# Fitting a helical minibinder to a BON domain-containing protein

The surface this binder covers spans one helix, a neighbouring loop and a strand, mixing charged, polar and hydrophobic side chains. It belongs to a BON domain-containing protein from unclassified Bdellovibrionales. All structures here are computed, as is every verdict on whether binding rises, falls or holds.

Target sequence: MKKTYTRLEINQMVRRNLQANCIDLTQVNYSSSLRTIRLYGRLVKNTGKDLVIKEIENIMRVLQAIPGIMDITFDLDNWNISAGSITPKGSKKKDEKKKEENAHKEPNTMPDDLE

Starting binder, 71 residues: NEAAERAAMIRRINALIDPLVIRKDKLKDIAYNIAEALGGGPDDRERGRRLIRPPMRRIQRALDFLRRLRQ

Folding the sequences together gives this model.
């Protein structure tokens, strides 16, 4: 039998999952209903490092396993997540003065993207 | 020494972050309960979110400050 959780309990489970994956809770936000979870903001680690796709997949799997949850919506500033696809947004940070573009950093020789 | 003092400061900052995130969770629940009392439709949910937006913004500003202090 599925157990039914309150919205507060679901949010606690979301928070604990994000904490277990070392996610910076000052930059990500979440909300939930009895059947859905929405993540928004920026999904980054406490260290400032980016997640790898496997880590995002693990977060999704644990959240989808929460009893009663039917759907998870992602509205993240730094990731595009859709059915079967997880890609970073803005993998090159653009210069806000623009309007130049460059900035990709490769090991070494590109600027990263900072303003 | 300095390294131990820095680590202790970071632990204290992280300990301040947790209750703020929990308070955000409680505000979200209040907004939901308000929306449910108003009818539970999309417009009602937006009204609930608007009611908690000022305190939610204050908490987020504190979280942003703590993040900067933590580095």
């Amino acid at each position: 039998m599925k157990k039914t959780y309150t919205r507060l309990e679901i949010n606690q489970m979301v928070r604990r999952n994000l904490q277990a994956n070392c996610i910076d809770l000052t930059q990500v936000n979440y909300s939930s209903s009895l059947r859905t979870i929405r993540l928004y903001g920026r999904l980054v680690k406490n260290t400032g490092k980016d997640l790898v796709i496997k880590e995002i997949e693990n977060i999704m799997r644990v959240l989808q396993a929460i009893p009663g949850i039917m759907d998870i919506t992602f509205d993240l500033d730094n990731w595009n997540i859709s059915a079967g696809s997880i890609t970073p947004k803005g993998s090159k940070k653009k210069d806000e003065k623009k309007k130049e573009e460059n900035a990709h950093k490769e090991p070494n020789t590109m600027p990263d993207d900072l303003e | 020494n300095e390294a131990a003092e820095r680590a202790a400061m970071i632990r204290r900052i992280n300990a301040l972050i947790d209750p703020l995130v929990i308070r955000k969770d409680k505000l979200k629940d209040i907004a939901y309960n308000i929306a449910e009392a108003l009818g539970g439709g999309p417009d009602d949910r937006e009204r609930g979110r608007r009611l908690i937006r000022p305190p939610m913004r204050r908490i987020q500003r504190a979280l942003d400050f703590l993040r900067r202090l933590r580095q």

Each round makes substitutions in the parent sequence, the best binder so far.

## Round 1: binder positions 17 and 32

Problem: With glutamine in place of Ile17 and alanine in place of Tyr32, does the binder gain or lose affinity?

Solution: Predicted affinity falls sharply, and no reliable pose emerges. In the parent's first helix, Ile17 rests against target Thr26 and Tyr32 against target Arg7. Making one polar and truncating the other probably sacrifices packing at both places.

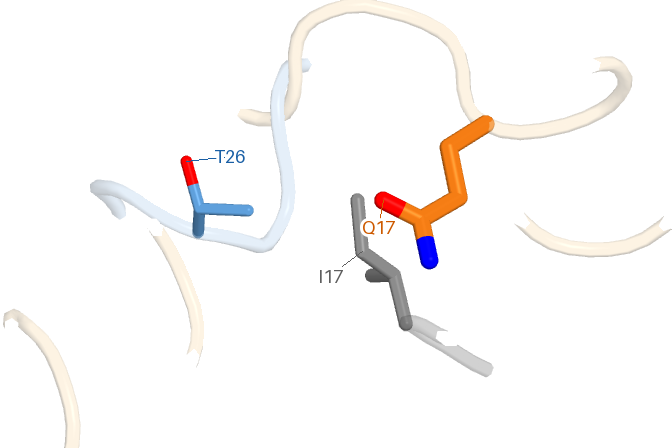
Glutamine in place of Ile17 with target Thr26; the old side chain is gray, the new one orange and target residues blue. Here and below, any dashes link polar atoms that lie close in one sampled model; the text goes by what most predictions agree on, which may be fewer bonds.

## Round 2: binder position 67

Problem: With isoleucine in place of Arg67, does binding go down?

Solution: Yes, it is predicted to drop. Arg67, in the second helix, lies across target Thr26 and Gln27, whereas isoleucine reaches only Thr26. The binder shifts and its Leu63 loses Thr26 too, suggesting that the longer side chain helps seat this helix.

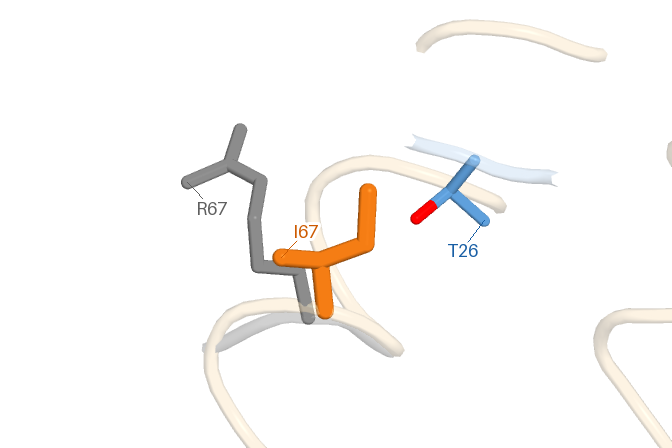
Isoleucine in place of Arg67, with target Thr26.

## Round 3: binder positions 24 and 28

Problem: Would a variant with glutamine in place of Lys24 and tryptophan in place of Lys28 beat the parent sequence?

Solution: Probably not; it is predicted to fall far short. Lys28 hydrogen-bonds to target Asn29 and the Tyr30 backbone. Tryptophan instead meets target Arg35, Thr36, Met70 and Asp71 in a different pose, perhaps because its ring fits the original site poorly. Lys24 only grazes target Asn29, and glutamine finds no lasting partner.

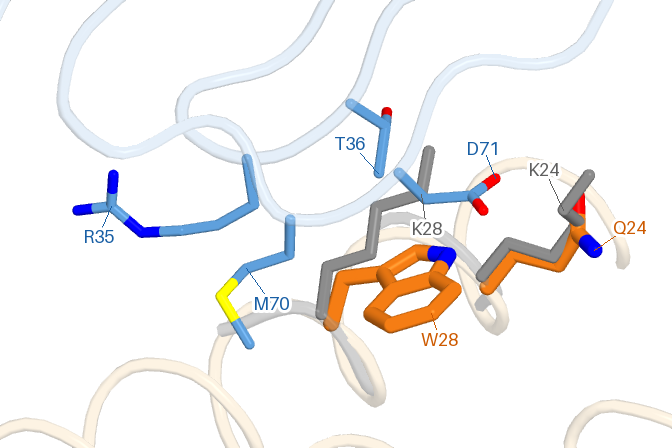
Tryptophan in place of Lys28 and glutamine in place of Lys24, with target Arg35, Thr36, Met70 and Asp71.

## Round 4: binder positions 21 and 63

Problem: Would proline in place of Val21 and asparagine in place of Leu63 strengthen the grip?

Solution: No, the modelled grip is far weaker, with no dependable pose. Val21 nestles against target Arg15 and Leu25, and Leu63 against target Thr26. Proline can distort a helix and asparagine replaces a hydrophobic contact with a polar group, so either could be responsible.

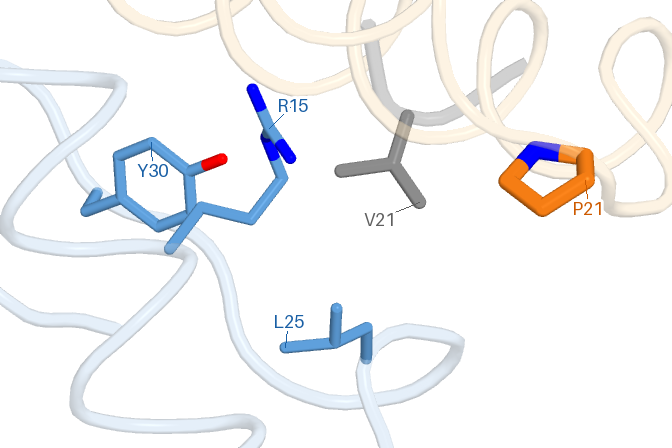
Proline in place of Val21, with target Arg15, Leu25 and Tyr30.

## Round 5: binder positions 24 and 70

Problem: With leucine in place of Lys24 and aspartate in place of Arg70, is binding weaker or stronger?

Solution: Much weaker, by prediction, and the placement is uncertain. Arg70 forms a salt bridge with target Asp24, which an aspartate would be expected to repel. Lys24 contributes little direct contact, though its replacement may matter too.

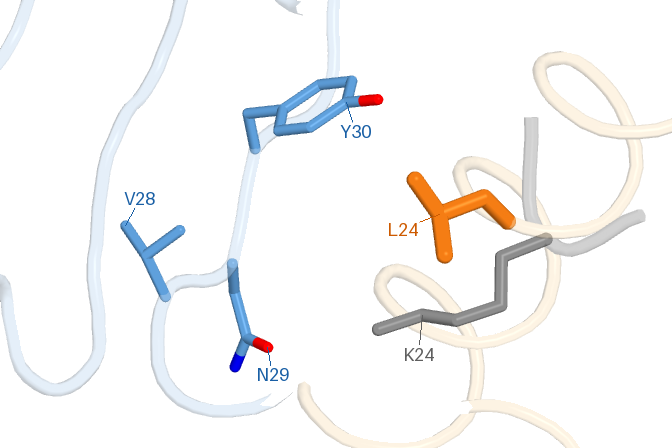
Leucine in place of Lys24, with target Val28, Asn29 and Tyr30.

## Round 6: binder position 25

Problem: Does lysine in place of Asp25 enhance binding?

Solution: No, it greatly reduces predicted binding and leaves no convincing pose. Asp25 forms a salt bridge with target Arg15 and both hydrogen-bonds to and leans on target Tyr30. Lysine probably turns the attraction to Arg15 into repulsion.

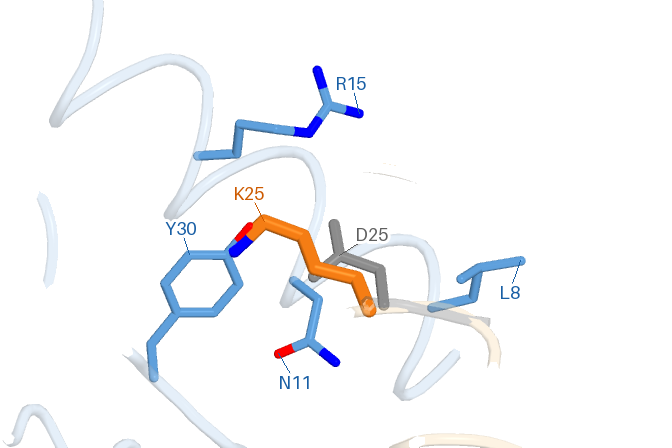
Lysine in place of Asp25, with target Leu8, Asn11, Arg15 and Tyr30.

## Round 7: binder positions 32 and 63

Problem: Is affinity gained or lost with serine in place of Tyr32 and asparagine in place of Leu63?

Solution: Much of the computed affinity is lost, and no trustworthy pose remains. These smaller, polar residues likely cannot replace the ring against target Arg7 or the leucine against target Thr26. Their separate costs are unknown.

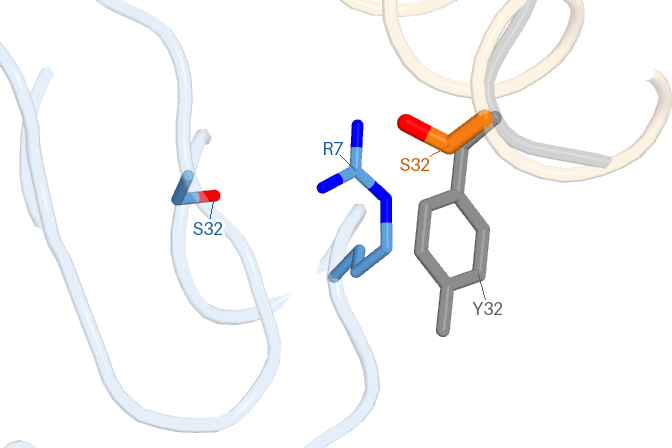
Serine in place of Tyr32, with target Arg7 and Ser32.

## Round 8: binder positions 25 and 28

Problem: Does binding drop with glutamine in place of Asp25 and methionine in place of Lys28?

Solution: Yes, a drop is predicted. Glutamine touches target Asn11 and Tyr30 and bonds to the Tyr30 backbone, but forfeits the Arg15 salt bridge. Methionine trades lysine's hydrogen bonds for packing against target Ser31 and Tyr40. In the shifted pose, binder Lys24 bonds to target Asn29, and binder Asp29 to target Arg7 and Asn11, apparently without making up the loss.

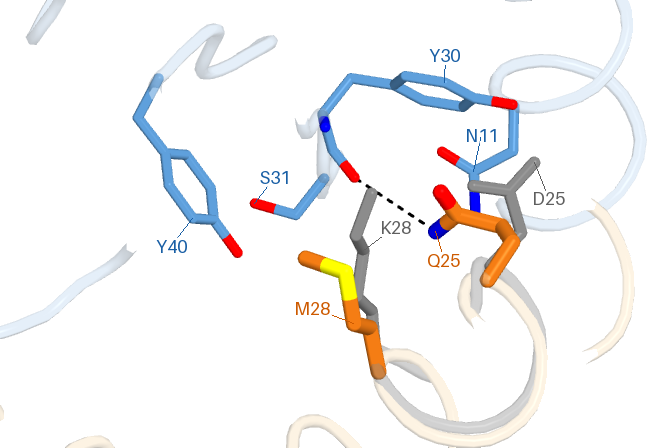
Methionine in place of Lys28 and glutamine in place of Asp25, with target Asn11, Tyr30, Ser31 and Tyr40.

## Round 9: binder positions 24 and 32

Problem: Would leucine in place of Lys24 and phenylalanine in place of Tyr32 outdo the parent sequence?

Solution: Probably not; the variant is expected to fall short. Leucine holds no lasting contact. Phenylalanine keeps target Arg7 and adds target Met110, while a shift lets binder Asp29 form a salt bridge with Arg7. These contacts do not explain the decline.

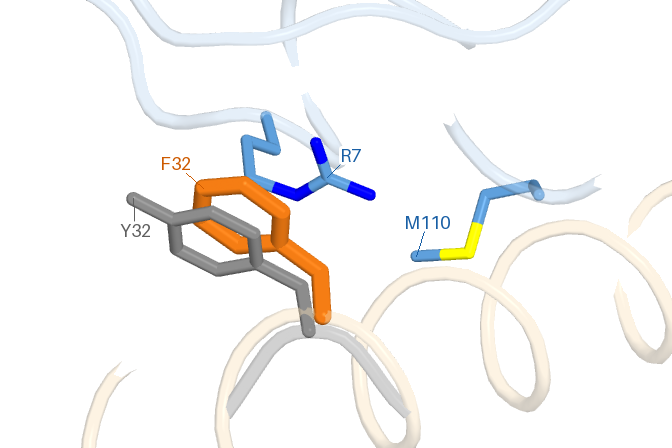
Phenylalanine in place of Tyr32, with target Arg7 and Met110.

## Round 10: binder positions 25 and 29

Problem: Would glutamate in place of Asp25 and asparagine in place of Asp29 tighten the grip?

Solution: Yes, predicted binding strengthens. Glutamate preserves the bonds to target Arg15 and Tyr30 and adds packing against Asn11 and Arg15. Asp29 only brushes target Arg7 and Leu8, whereas the neutral asparagine settles against Leu8, perhaps suiting that hydrophobic neighbour better. The pose shifts, and binder Lys24 bonds to target Asn29. Both substitutions enter the parent sequence, with neither singled out.

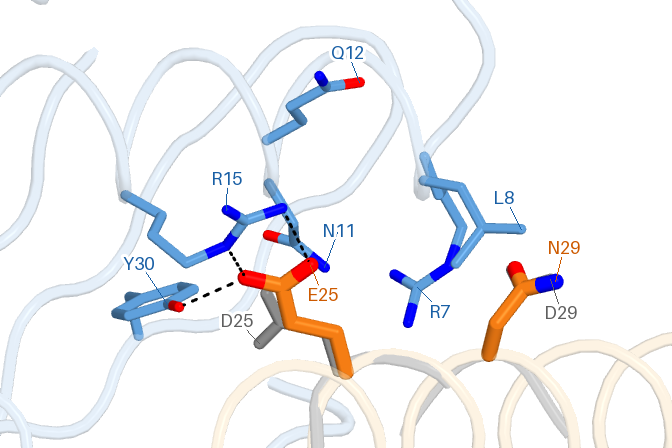
Glutamate in place of Asp25 and asparagine in place of Asp29, with target Arg7, Leu8, Asn11, Gln12, Arg15 and Tyr30.

## Round 11: binder position 64

Problem: Does lysine in place of Asp64 make binding weaker or stronger?

Solution: Weaker, according to the prediction. Asp64 skims target Thr26, and lysine makes no stable contact. As the binder shifts, its Gln60 loses a hydrogen bond to the Thr26 backbone and its Arg67 gains one. That exchange offers no clear explanation.

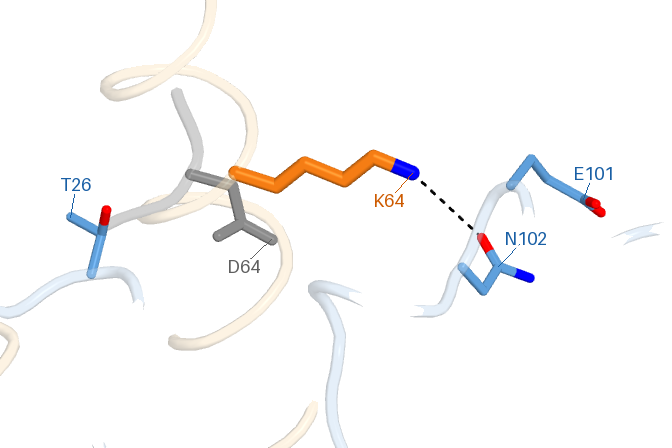
Lysine in place of Asp64, with target Thr26, Glu101 and Asn102.

## Round 12: binder positions 18 and 26

Problem: Do glutamate in place of Asp18 and tyrosine in place of Lys26 enhance binding?

Solution: Yes, they enhance modelled binding. In a shifted pose, the longer glutamate keeps aspartate's hydrogen bond to target Gln19 and adds a salt bridge to Arg15. Tyrosine lays its ring against target Leu8, which lysine scarcely reaches. Either could account for the gain, and both are carried forward.

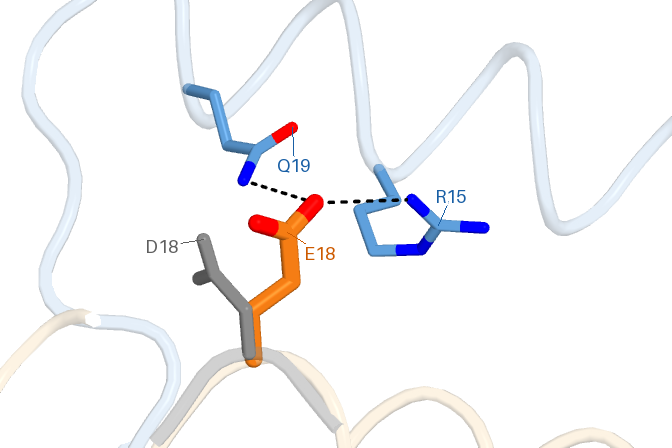
Glutamate in place of Asp18, with target Arg15 and Gln19.

## Round 13: binder position 45

Problem: Does glutamate in place of Arg45 gain or lose affinity?

Solution: It gains predicted affinity. Arg45, in the second helix, has no regular partner, while glutamate forms a salt bridge with target Arg7, plausibly replacing repulsion with attraction. The pose adjusts: binder Glu25 meets target Gln12, and binder Tyr32 hydrogen-bonds to target Asn11 and the Ser32 backbone. This variant becomes the parent sequence.

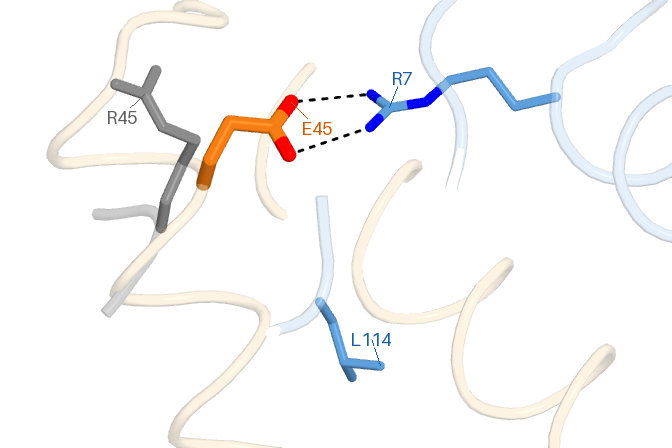
Glutamate in place of Arg45, with target Arg7 and Leu114.

## Round 14: binder position 25

Problem: With aspartate in place of Glu25, does binding go down?

Solution: No, it holds about steady in the prediction. Aspartate retains the bonds to target Arg15 and Tyr30 but packs less widely. Binder Val21 gains contact with Arg15, while binder Glu18 loses its salt bridge there. Charge seems to matter more than length, and the parent keeps Glu25.

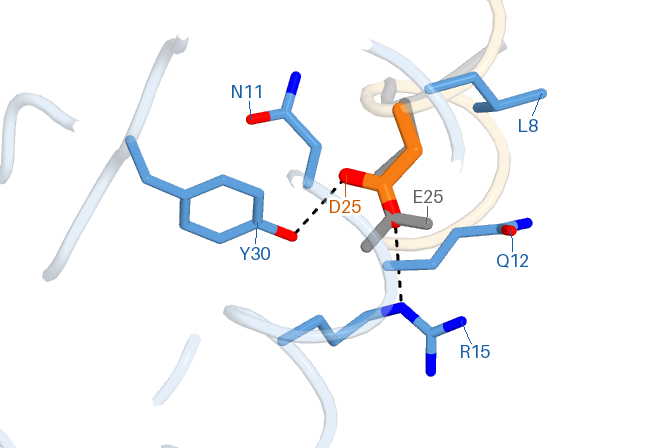
Aspartate in place of Glu25, with target Leu8, Asn11, Gln12, Arg15 and Tyr30.

## Round 15: binder positions 25 and 57

Problem: Would a variant with valine in place of both Glu25 and Arg57 beat the parent sequence?

Solution: Probably not; predicted binding is far poorer, with no reliable pose. Valine cannot reproduce Glu25's bonds to target Arg15 and Tyr30, and may be too short to reach target Met110 as Arg57 does. Losing the acid fits earlier rounds, but both changes may contribute.

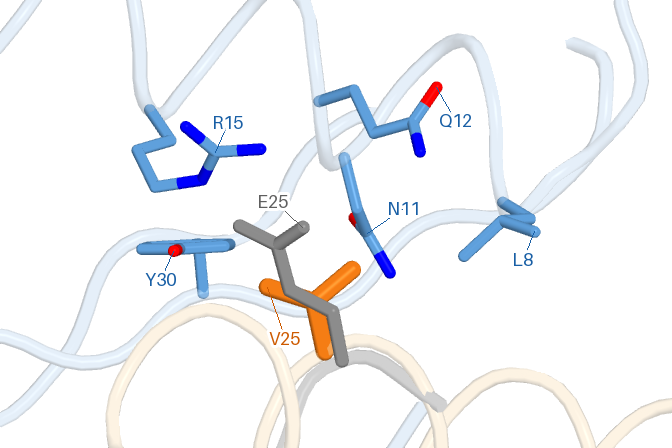
Valine in place of Glu25, with target Leu8, Asn11, Gln12, Arg15 and Tyr30.

## Round 16: binder positions 28 and 70

Problem: Would arginine in place of Lys28 and leucine in place of Arg70 strengthen the grip?

Solution: No, the computed grip weakens greatly. Arginine keeps lysine's hydrogen bonds to the target strand but loses the packing that Lys28 now makes with target Leu114. Leucine gives up the salt bridge to target Asp24, a plausible but unisolated cause. Binder Glu25 and Tyr32 also lose the contacts gained in round 13.

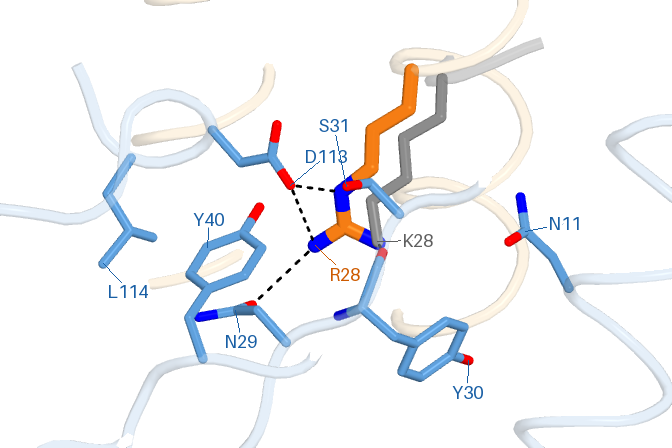
Arginine in place of Lys28, with target Asn29, Tyr30 and Leu114 among the surrounding residues.

## Round 17: binder positions 18 and 45

Problem: With glutamine in place of Glu18 and leucine in place of Glu45, is binding weaker or stronger?

Solution: Far weaker, the prediction says, and the pose becomes uncertain. Glu18 pairs with target Arg15 and Glu45 with target Arg7. Neither replacement is charged, so the likely cause is losing both salt bridges at once.

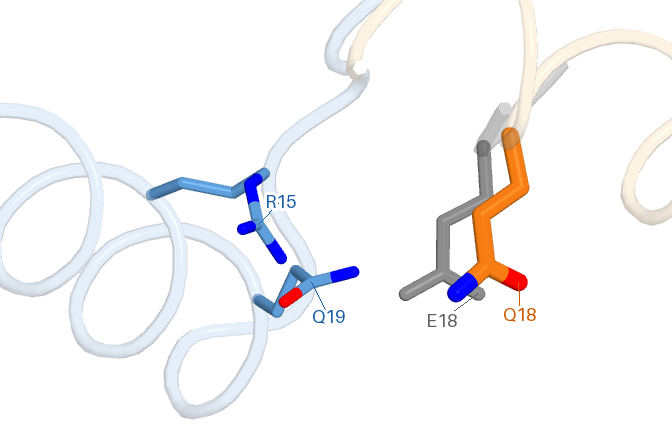
Glutamine in place of Glu18, with target Arg15 and Gln19.

## Round 18: binder position 32

Problem: Does histidine in place of Tyr32 enhance binding?

Solution: No, it reduces predicted binding. Tyrosine lies against target Arg7 and Glu115 and hydrogen-bonds to Asn11 and the backbones of Ser32 and Glu115. Histidine touches and bonds to Arg7 alone, probably lacking the reach for the rest. Binder Glu45 also loses its bridge to Arg7, and binder Glu25 its contact with target Gln12.

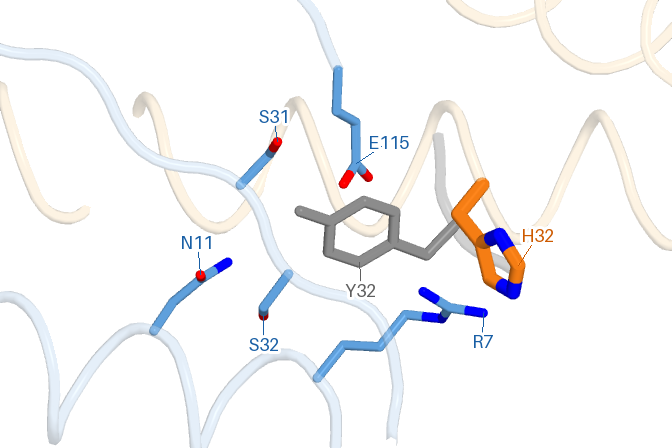
Histidine in place of Tyr32, with target Arg7, Asn11, Ser31, Ser32 and Glu115.

## Round 19: binder position 52

Problem: Is affinity gained or lost with methionine in place of Ile52?

Solution: Neither; predicted affinity is roughly conserved. Isoleucine sits against target Leu114, which methionine only grazes, but binder Arg49 gains packing and a salt bridge with target Glu115. The effects may cancel, and Ile52 stays.

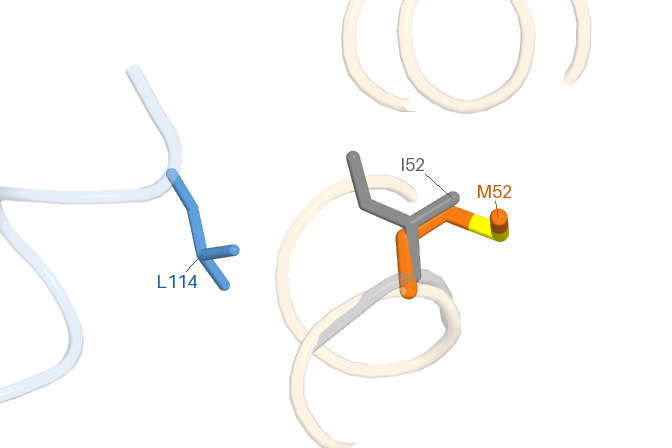
Methionine in place of Ile52, with target Leu114.

## What this target wants from a binder

The best design comes from round 13 and carries Glu18, Glu25, Tyr26, Asn29 and Glu45. It has a confidently modelled interface and is predicted to bind far better than the start.

Final sequence: NEAAERAAMIRRINALIEPLVIRKEYLKNIAYNIAEALGGGPDDEERGRRLIRPPMRRIQRALDFLRRLRQ

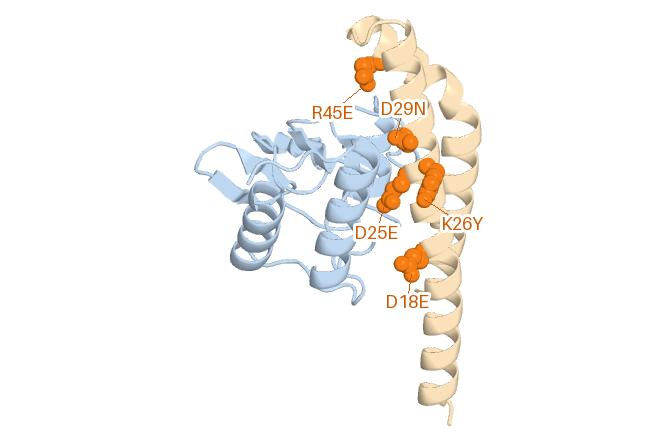
The final complex, with the target pale blue, the binder pale orange and side chains that differ from the start as orange spheres.

The predictions favor acids facing the target's helical arginines: glutamate at binder position 45 for Arg7, either acid at 25 for Arg15 and Tyr30, and glutamate at 18 for Arg15 and Gln19. They also favor binder Tyr32, which combines packing with hydrogen bonding, and binder Lys28 along the target strand. Binder Tyr26 and Asn29 cover target Leu8, though neither is tested alone.

Around the target loop from Asp24 to Gln27, the favored binder keeps hydrophobic Ile17, Val21 and Leu63, a long Arg67 and a positive Arg70. Except for Arg67, that evidence comes from paired substitutions. The binder's second helix also meets the target's tail, where position 52 accepts isoleucine or methionine.

The predictions argue against positive charge at binder positions 25, 45 and 64 and a smaller residue at 32. Less certainly, they disfavor removing the acids, a bulky ring at 28, proline at 21 and losing the positive charge at 70.